User: What chemical problem does this site on the Asp23/Gls24 family envelope stress response protein from Eubacteriales pose for a minibinder?

Expert: It mixes greasy and polar surfaces. Its helices present methionine, leucine and valine beside charged side chains, while a neighboring loop offers an isoleucine and backbone groups. A binder has to cover the nonpolar parts without leaving polar atoms stranded, with neither water nor a partner. The structures and effects discussed here all come from computational prediction, and none has been confirmed by experiment.

User: Here are the sequences.

Target: MEKRSNKPVGSIKVSDSVIVKMAELATAEIDGVYCRGQAPAPSNTRSKVLGPVRARLGAETAEIHVDIIVLEGYNAVNVAENVQKSIKSAIQSMTNFTVTKVDVNVAGIKFKESAE

Starting binder, 76 residues: ELSLEEFFEEALEELEEFAEEKFEDNEEAREKAEEYIDLFEELYEEFRQQDMPEEEIIEQFKNFHEAIWKRIQKLA

Folding the sequences together gives this model.
Amino acid sequence: MEKRSNKPVGSIKVSDSVIVKMAELATAEIDGVYCRGQAPAPSNTRSKVLGPVRARLGAETAEIHVDIIVLEGYNAVNVAENVQKSIKSAIQSMTNFTVTKVDVNVAGIKFKESAE
Amino acid sequence: ELSLEEFFEEALEELEEFAEEKFEDNEEAREKAEEYIDLFEELYEEFRQQDMPEEEIIEQFKNFHEAIWKRIQKLA
Repeated sequence: MEKRSNKPVGSIKVSDSVIVKMAELATAEIDGVYCRGQAPAPSNTRSKVLGPVRARLGAETAEIHVDIIVLEGYNAVNVAENVQKSIKSAIQSMTNFTVTKVDVNVAGIKFKESAE
Repeated sequence: ELSLEEFFEEALEELEEFAEEKFEDNEEAREKAEEYIDLFEELYEEFRQQDMPEEEIIEQFKNFHEAIWKRIQKLA
């Protein structure tokens, strides 16, 4: 009868999409990250962050991959490191997952000079 | 004591009221808080579909709620 209460031993299943949203929000908190802005019709540019974010979930582990575009004037390495820290903190504080890997790829730079 | 749905509805109202009052003059923070609130709603839909006792679901959903609160409060 060891299973009397160990049903909670099984963690709540959190889908990839929820983990991806957590990572997207955590990424958008970091100064210097360009948000896509075009995903929705020009209504709420801050509610849609970059894509694609991908998550690979194990039983209690998560591996995150995110591509970011860094705003001109920011140090891309520093921004990427801050994104890594933010994603790890968010997922581990909101879930019982251990984040084993956060790959942040700087896919480009967004230049502000073209403010036409 | 409360069902999962009742807890969610009360917690959601609490989050929305806090964000509206606290960030009245800070649109950027309010937008970010609303995104966390959207995540809270999406997670509720996933939690309600779990194949486990409701009390266990509620216990874990309360932990998520607390984490969301902390993230939103950091925006203040």

How do they meet?

Expert: The binder's second helix runs along the target's Val18, Lys21 and Leu25, and its third helix lies against the target's Met22, Ala90 and Met94. The loop between those helices meets the target's Ile12. Each mutant is compared with the parent, meaning the best design so far.

User: What does Glu28Arg do, in the binder's second helix?

Expert: It is predicted to be neutral, so the parent stays. Glu28 has no lasting contact with the target, and the arginine only grazes the target's Asp31. Hydrogen bonds appear from binder Lys32 to the backbone of target Ala28 and from binder Arg71 to target Ser89, but bring no clear gain. The charge reversal probably lies too near the rim to matter.

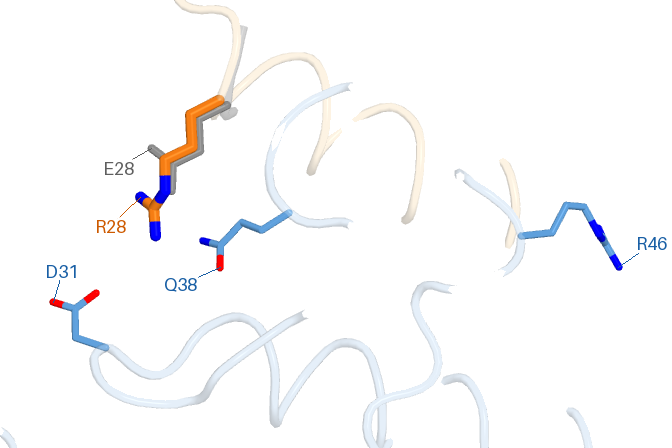
Glu28Arg near the target's Asp31, Gln38 and Arg46, with the old side chain in gray, the new one in orange and target residues in blue. Only one of the repeated predictions is pictured each time, with dashes for its possible hydrogen bonds; the text counts only contacts that most of the models share.

User: And Glu66Gln with Lys74Arg, in the third helix?

Expert: The modelled interaction is essentially unchanged, and neither mutation is kept. One removes a negative charge and the other exchanges positive side chains, but neither position holds on to the target before or after.

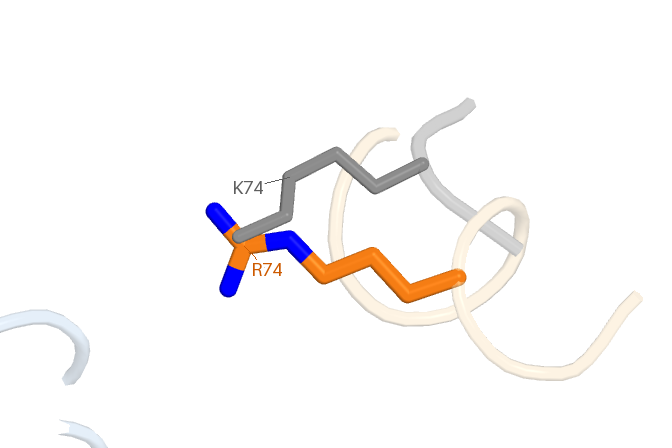
Lys74Arg, with no target residue near enough to be drawn.

User: What about Lys74Arg alone?

Expert: This mutant is also level with the parent by the score and is set aside. Arginine can donate more hydrogen bonds than lysine, but here neither finds a steady partner on the target.

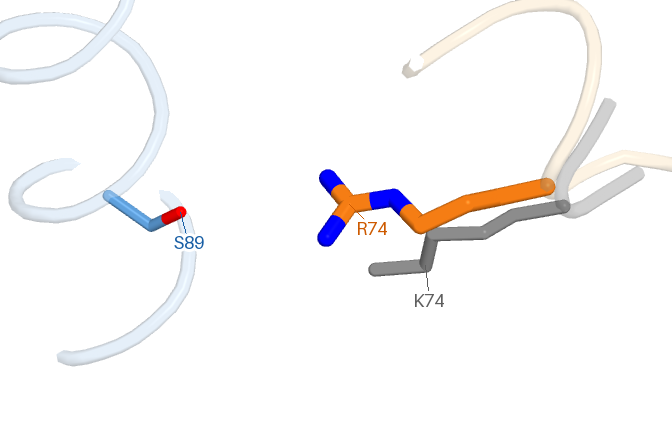
Lys74Arg shown with the target's Ser89.

User: How does Tyr36Asn with Phe64Leu fare?

Expert: The pair leaves predicted binding about where it is, and the parent stands. In the second helix, Tyr36 rests on the target's Leu25 and Glu29 and hydrogen-bonds to that glutamate, whereas asparagine just brushes them. In the third, Phe64 covers the target's Met22 and Met94, while leucine reaches only Met94.

Elsewhere, binder Leu39 picks up target Met94 and binder Ala67 picks up target Ser93, though binder Arg71 leaves target Ala90. That repacking may offset the loss of the aromatic rings.

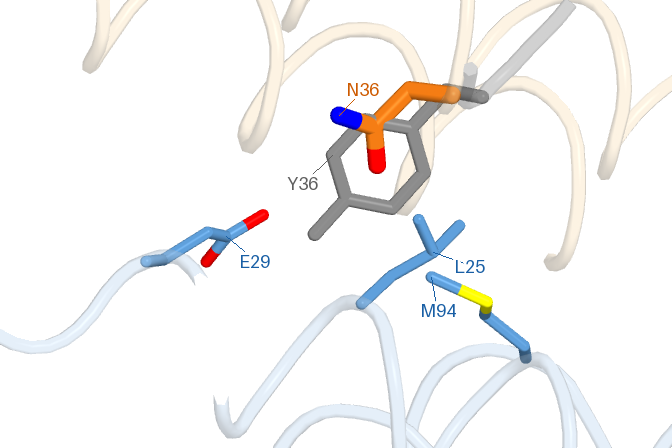
Tyr36Asn with the target's Leu25, Glu29 and Met94.

User: What happens with Glu42Gln and Ala67Trp together?

Expert: This mutant is a better predicted binder and becomes the parent. In the third helix, Ala67 touches only the target's Met94, while tryptophan spreads over Met22, Ala90 and Met94. A broad ring suits such a patch, since flexible methionines can mold around it. In the second helix, Gln42 gives up the glutamate's salt bridge to target Lys21, hydrogen-bonds to target Ser17 and stays against target Val18.

The binder also shifts. Its Gln60 gains a hydrogen bond to the backbone of target Met94, while its Tyr36, Leu39 and Gln50 stop packing on the target's Glu29, Met22 and Lys13, respectively. The added nonpolar coverage is a plausible reason for the gain, but this mutant cannot divide the credit between its mutations.

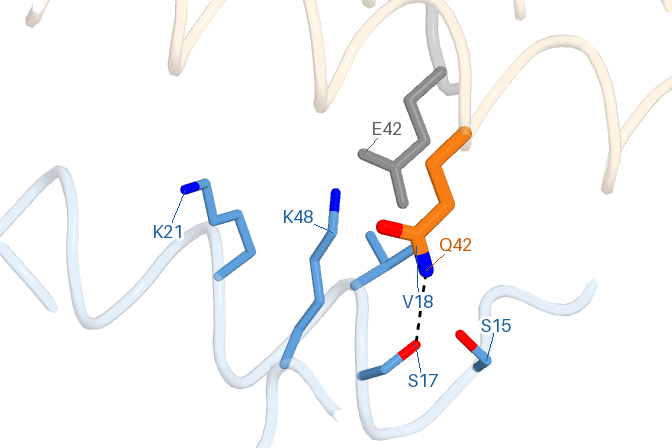
Glu42Gln among the target's Ser15, Ser17, Val18, Lys21 and Lys48.

User: What about Met52Ala, in the loop between those helices?

Expert: It is predicted to boost binding, and it is carried forward. Met52 lies against the target's Ile12, which alanine hardly reaches, so the contacts do not explain the gain. Perhaps the methionine crowds a spot that other binder side chains already surround.

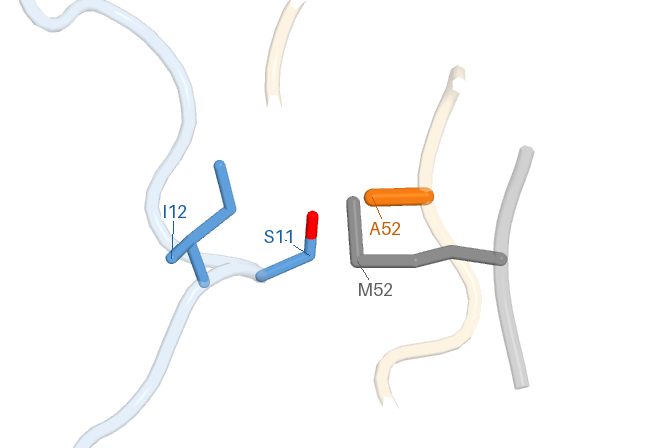
Met52Ala beside the target's Ser11 and Ile12.

User: And Glu35Phe, in the second helix?

Expert: The modelled interaction gets weaker, so the glutamate stays. In this parent, Glu35 forms a salt bridge with the target's Lys21 and also leans on its Leu25. Phenylalanine keeps only the Leu25 contact. The likely cost is trading a charged partner for a ring that finds no new surface to cover.

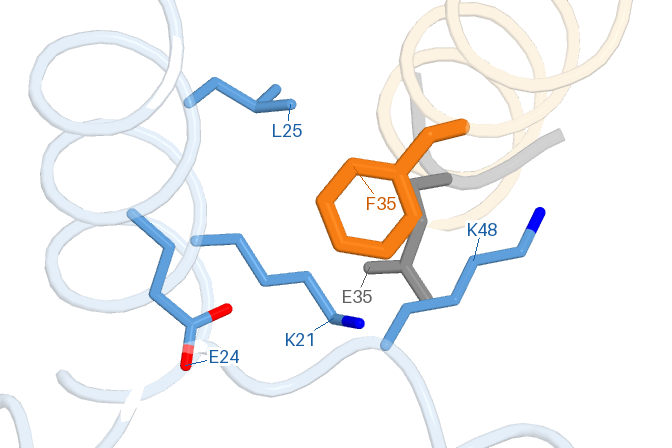
Glu35Phe with the target's Lys21, Glu24, Leu25 and Lys48.

User: What does Tyr36Pro do next door?

Expert: The mutant is superior by the score and takes over as the parent. Proline still sits on the target's Leu25, though it cannot make the tyrosine's hydrogen bond to target Glu29. Around it, binder Trp67 extends to Leu25, binder Lys74 reaches Glu29, and binder Gln42 hydrogen-bonds to target Lys21, while binder Glu35 loses its salt bridge to that lysine.

Proline usually strains a helix because it lacks a backbone amide hydrogen. The benefit here may come from the way its neighbors settle, more than from its own contact.

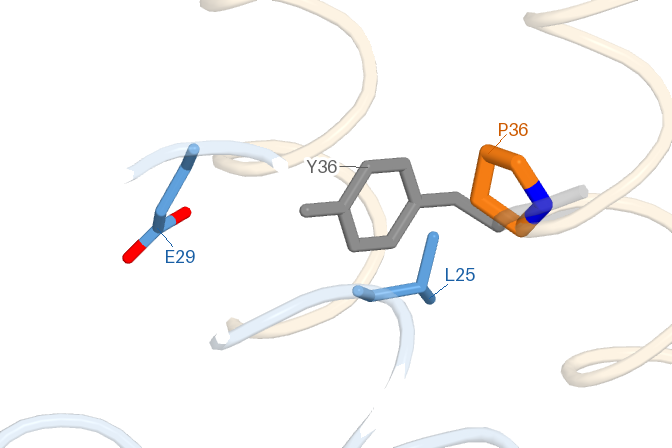
Tyr36Pro next to the target's Leu25 and Glu29.

User: How about Leu43Ile, further along that helix?

Expert: It makes no clear difference to predicted binding, and leucine is retained. Both isomers press on the target's Val18, and binder Gln50 regains its packing on target Lys13. This spot appears to accept either branching pattern in a nonpolar side chain of that size.

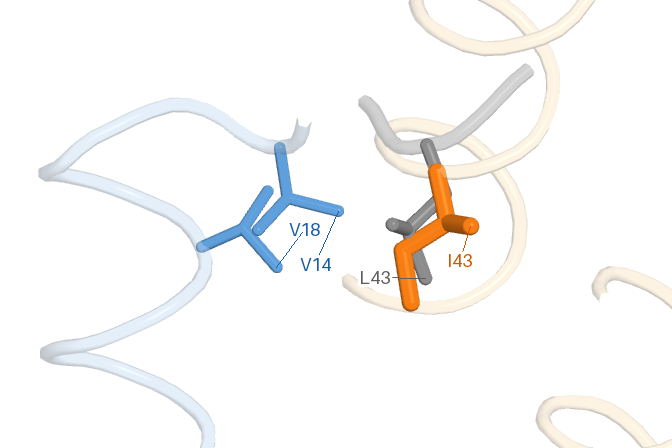
Leu43Ile with the target's Val14 and Val18.

User: What is the effect of Glu46His with Phe47Val, toward the end of the second helix?

Expert: Together they are predicted to be strongly deleterious, and both are dropped. Glu46 hydrogen-bonds to the side chain and backbone of the target's Ser15, a job well suited to a carboxylate. Histidine bonds to the backbone of target Lys13 instead. Phe47 rests on target Ile12, while the shorter valine has no steady contact.

The binder moves as well, its Gln42 losing the hydrogen bonds to target Ser17 and Lys21 and its Leu43 coming off target Val18. The original pair seems to hold this stretch in register, although either mutation could be the main cause.

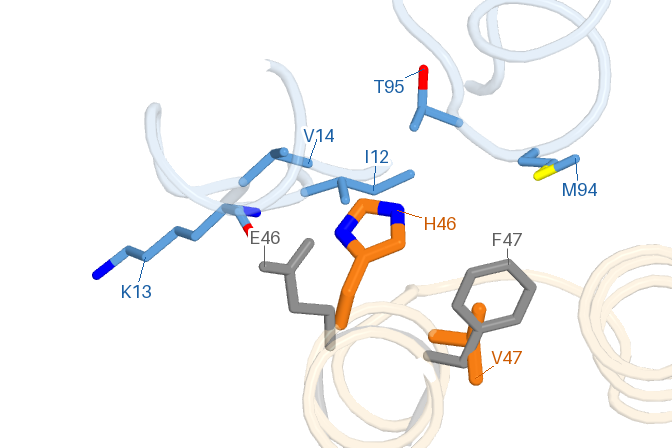
Glu46His and Phe47Val, with the old binder laid onto the new pose, near the target's Ile12, Lys13, Val14, Met94 and Thr95.

User: And Glu56Leu with Trp67Tyr, in the third helix?

Expert: That combination is a poorer predicted binder, so the parent is kept. Leu56 exchanges the glutamate's hydrogen bond to the backbone of target Gly10 for packing on target Ile12. Tyr67 still meets the target's Met22 and Met94, but no longer its Leu25 and Ala90. The smaller ring may leave too much of the patch bare, though the lost hydrogen bond could also contribute.

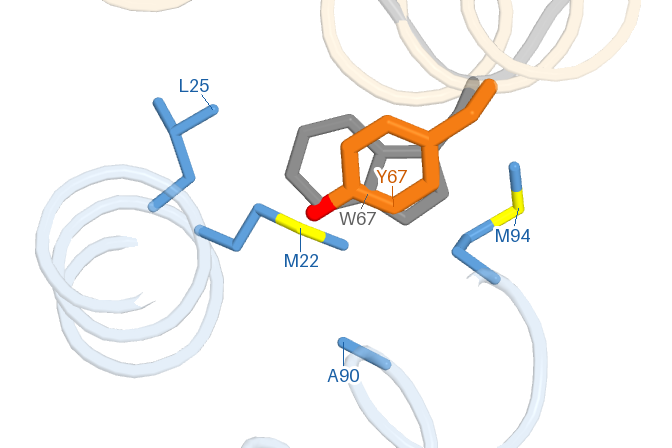
Trp67Tyr against the target's Met22, Leu25, Ala90 and Met94.

User: What does Pro36Gln do?

Expert: It is predicted to diminish binding sharply, and proline stays. Glutamine lies on the target's Leu25 just as proline does, while binder Lys74 loses touch with target Glu29. That loss may play a part, but so modest a change in contacts does not account for so large a drop.

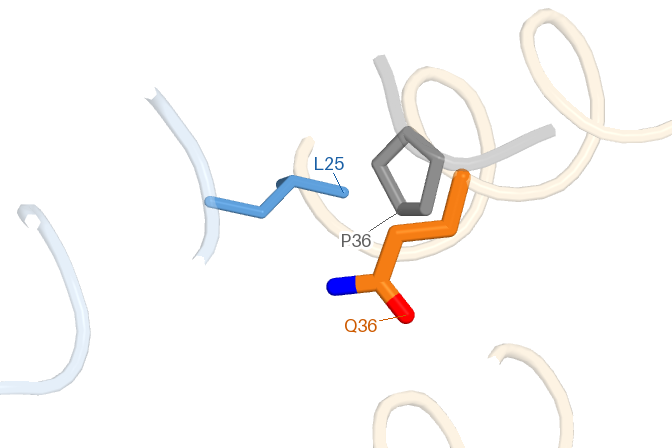
Pro36Gln beside the target's Leu25.

User: What about Gln42Trp?

Expert: The mutant is inferior by the score and is not kept. In this parent, Gln42 hydrogen-bonds to the target's Ser15, Ser17 and Lys21 and packs against its Val18. Tryptophan lies on Ser17 and Lys21, giving up both the hydrogen bonds and the valine. Its rigid ring may be too bulky to tuck in.

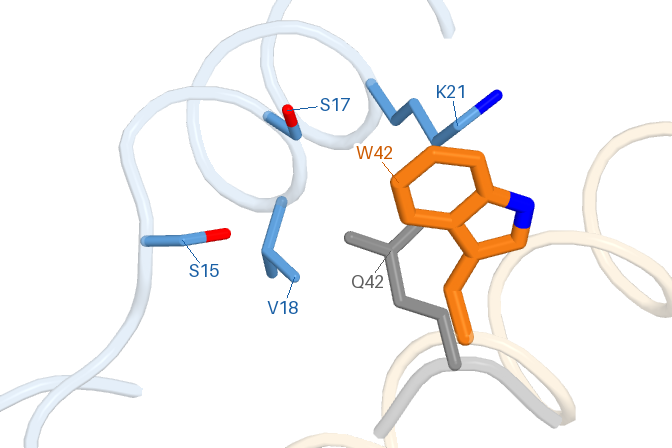
Gln42Trp with the target's Ser15, Ser17, Val18 and Lys21.

User: And Gln42Leu?

Expert: Here the modelled interaction holds about steady, so glutamine remains. Leucine also forfeits the hydrogen bonds, but it fits against the target's Ser17, Val18 and Lys21. Set beside the tryptophan, this suggests that snug packing which includes Val18 can stand in for the polar contacts.

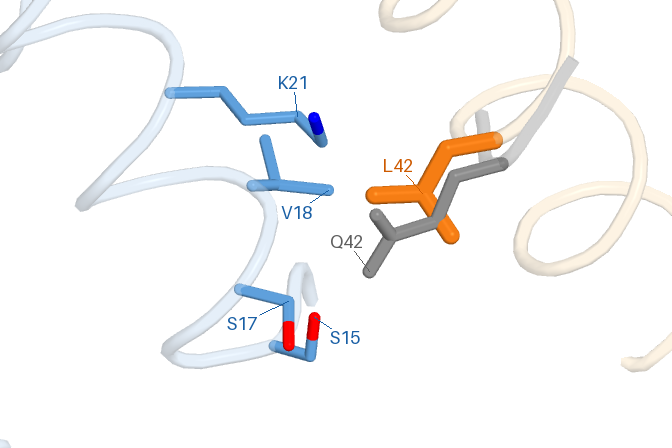
Gln42Leu with the target's Ser15, Ser17, Val18 and Lys21.

User: How does Pro36Arg compare?

Expert: It is predicted to be neutral, and the parent keeps its proline. Arginine also lies on the target's Leu25, presumably through the hydrocarbon part of its side chain. So neither small size nor proline's rigidity seems required. Tyrosine, proline, glutamine and arginine all touch that leucine, and that contact cannot explain their different outcomes.

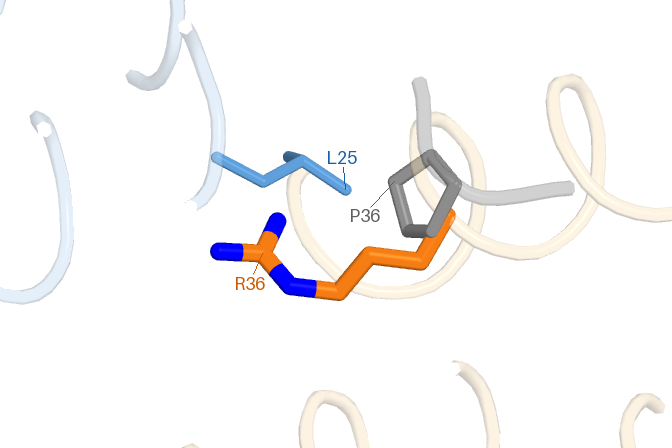
Pro36Arg beside the target's Leu25.

User: What happens with Phe61Leu and Phe64Trp, in the third helix?

Expert: The modelled interaction gets stronger, and this mutant becomes the parent. Position 61 has no steady target contact with either side chain. Trp64 keeps the target's Met22 and Met94 and trades Val14 for Thr95. Binder Ala52 now packs on target Ile12, while binder Gln60 loses its hydrogen bond to the backbone of Met94.

The larger ring may cover the methionines more fully, and Leu61 may make room for it within the binder. Neither mutation appears alone, so the gain belongs to the pair.

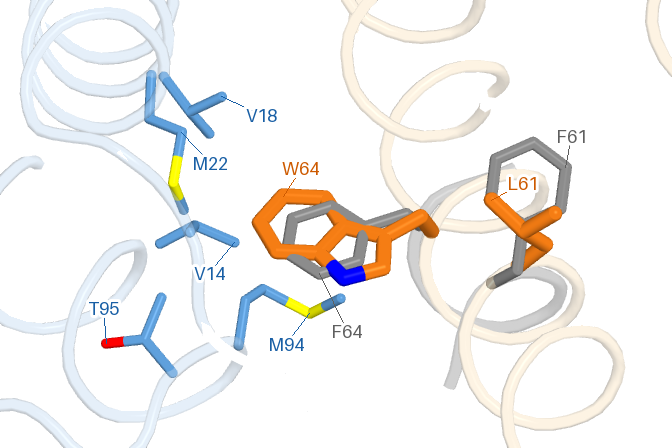
Phe64Trp and Phe61Leu with the target's Val14, Val18, Met22, Met94 and Thr95.

User: And Ala52Lys, in the loop?

Expert: Predicted binding stays much the same, so alanine is kept. Lysine leaves the target's Ile12 to lie along Ser11 and hydrogen-bond to its backbone, apparently an even exchange. A long side chain can therefore be accommodated here, perhaps because this one stays clear of Ile12.

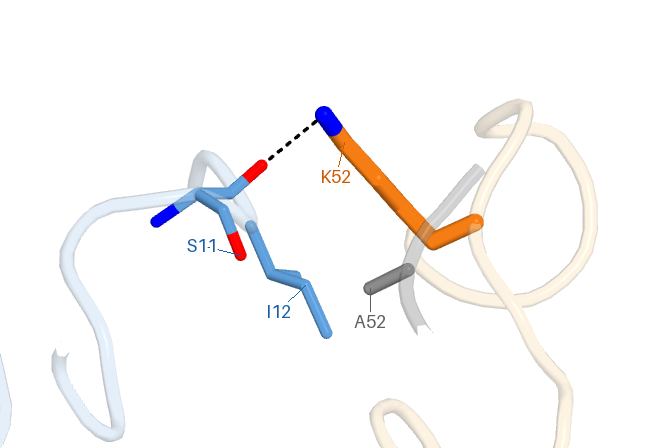
Ala52Lys near the target's Ser11 and Ile12.

User: Which design comes out best overall?

Expert: The one carrying Tyr36Pro, Glu42Gln, Met52Ala, Phe61Leu, Phe64Trp and Ala67Trp. It is a far better predicted binder than the starting design, and its interface is modelled with confidence.

Final binder: ELSLEEFFEEALEELEEFAEEKFEDNEEAREKAEEPIDLFEQLYEEFRQQDAPEEEIIEQLKNWHEWIWKRIQKLA

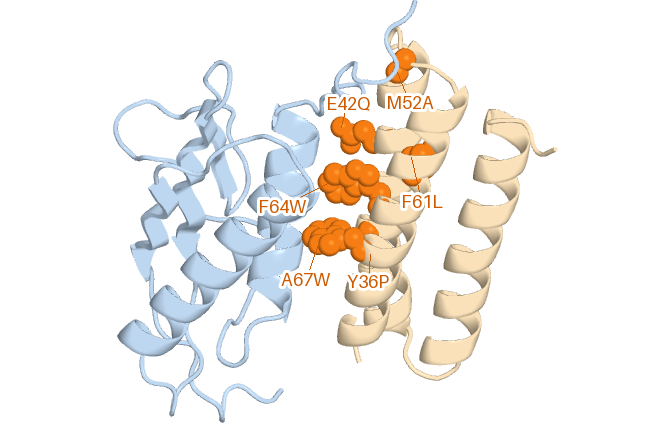
The whole final complex, with the target in pale blue, the binder in pale orange and the side chains that differ from the start as orange spheres.

User: So what does this target want from a binder?

Expert: The predictions favor broad aromatic rings over its methionines: binder Trp64 on target Met22, Met94 and Thr95, and binder Trp67 spanning target Met22, Leu25, Ala90 and Met94. Each arrives with a companion mutation, so its individual worth is inferred.

Along the binder's second helix, they favor glutamine or leucine at 42 and leucine or isoleucine at 43, against target Val18. They also favor keeping Glu46 for hydrogen bonds to target Ser15, together with Phe47 on target Ile12 and Val14. Alanine or lysine suits binder position 52, and proline or arginine suits 36, over target Leu25. In the final model, the positive charges of binder Arg71 and Lys74 pair with target Glu29.

The predictions argue against phenylalanine at binder position 35, glutamine at 36, tryptophan at 42, methionine at 52, and Glu56Leu combined with Trp67Tyr. The steepest predicted losses come from that glutamine and from replacing Glu46 and Phe47 together with histidine and valine.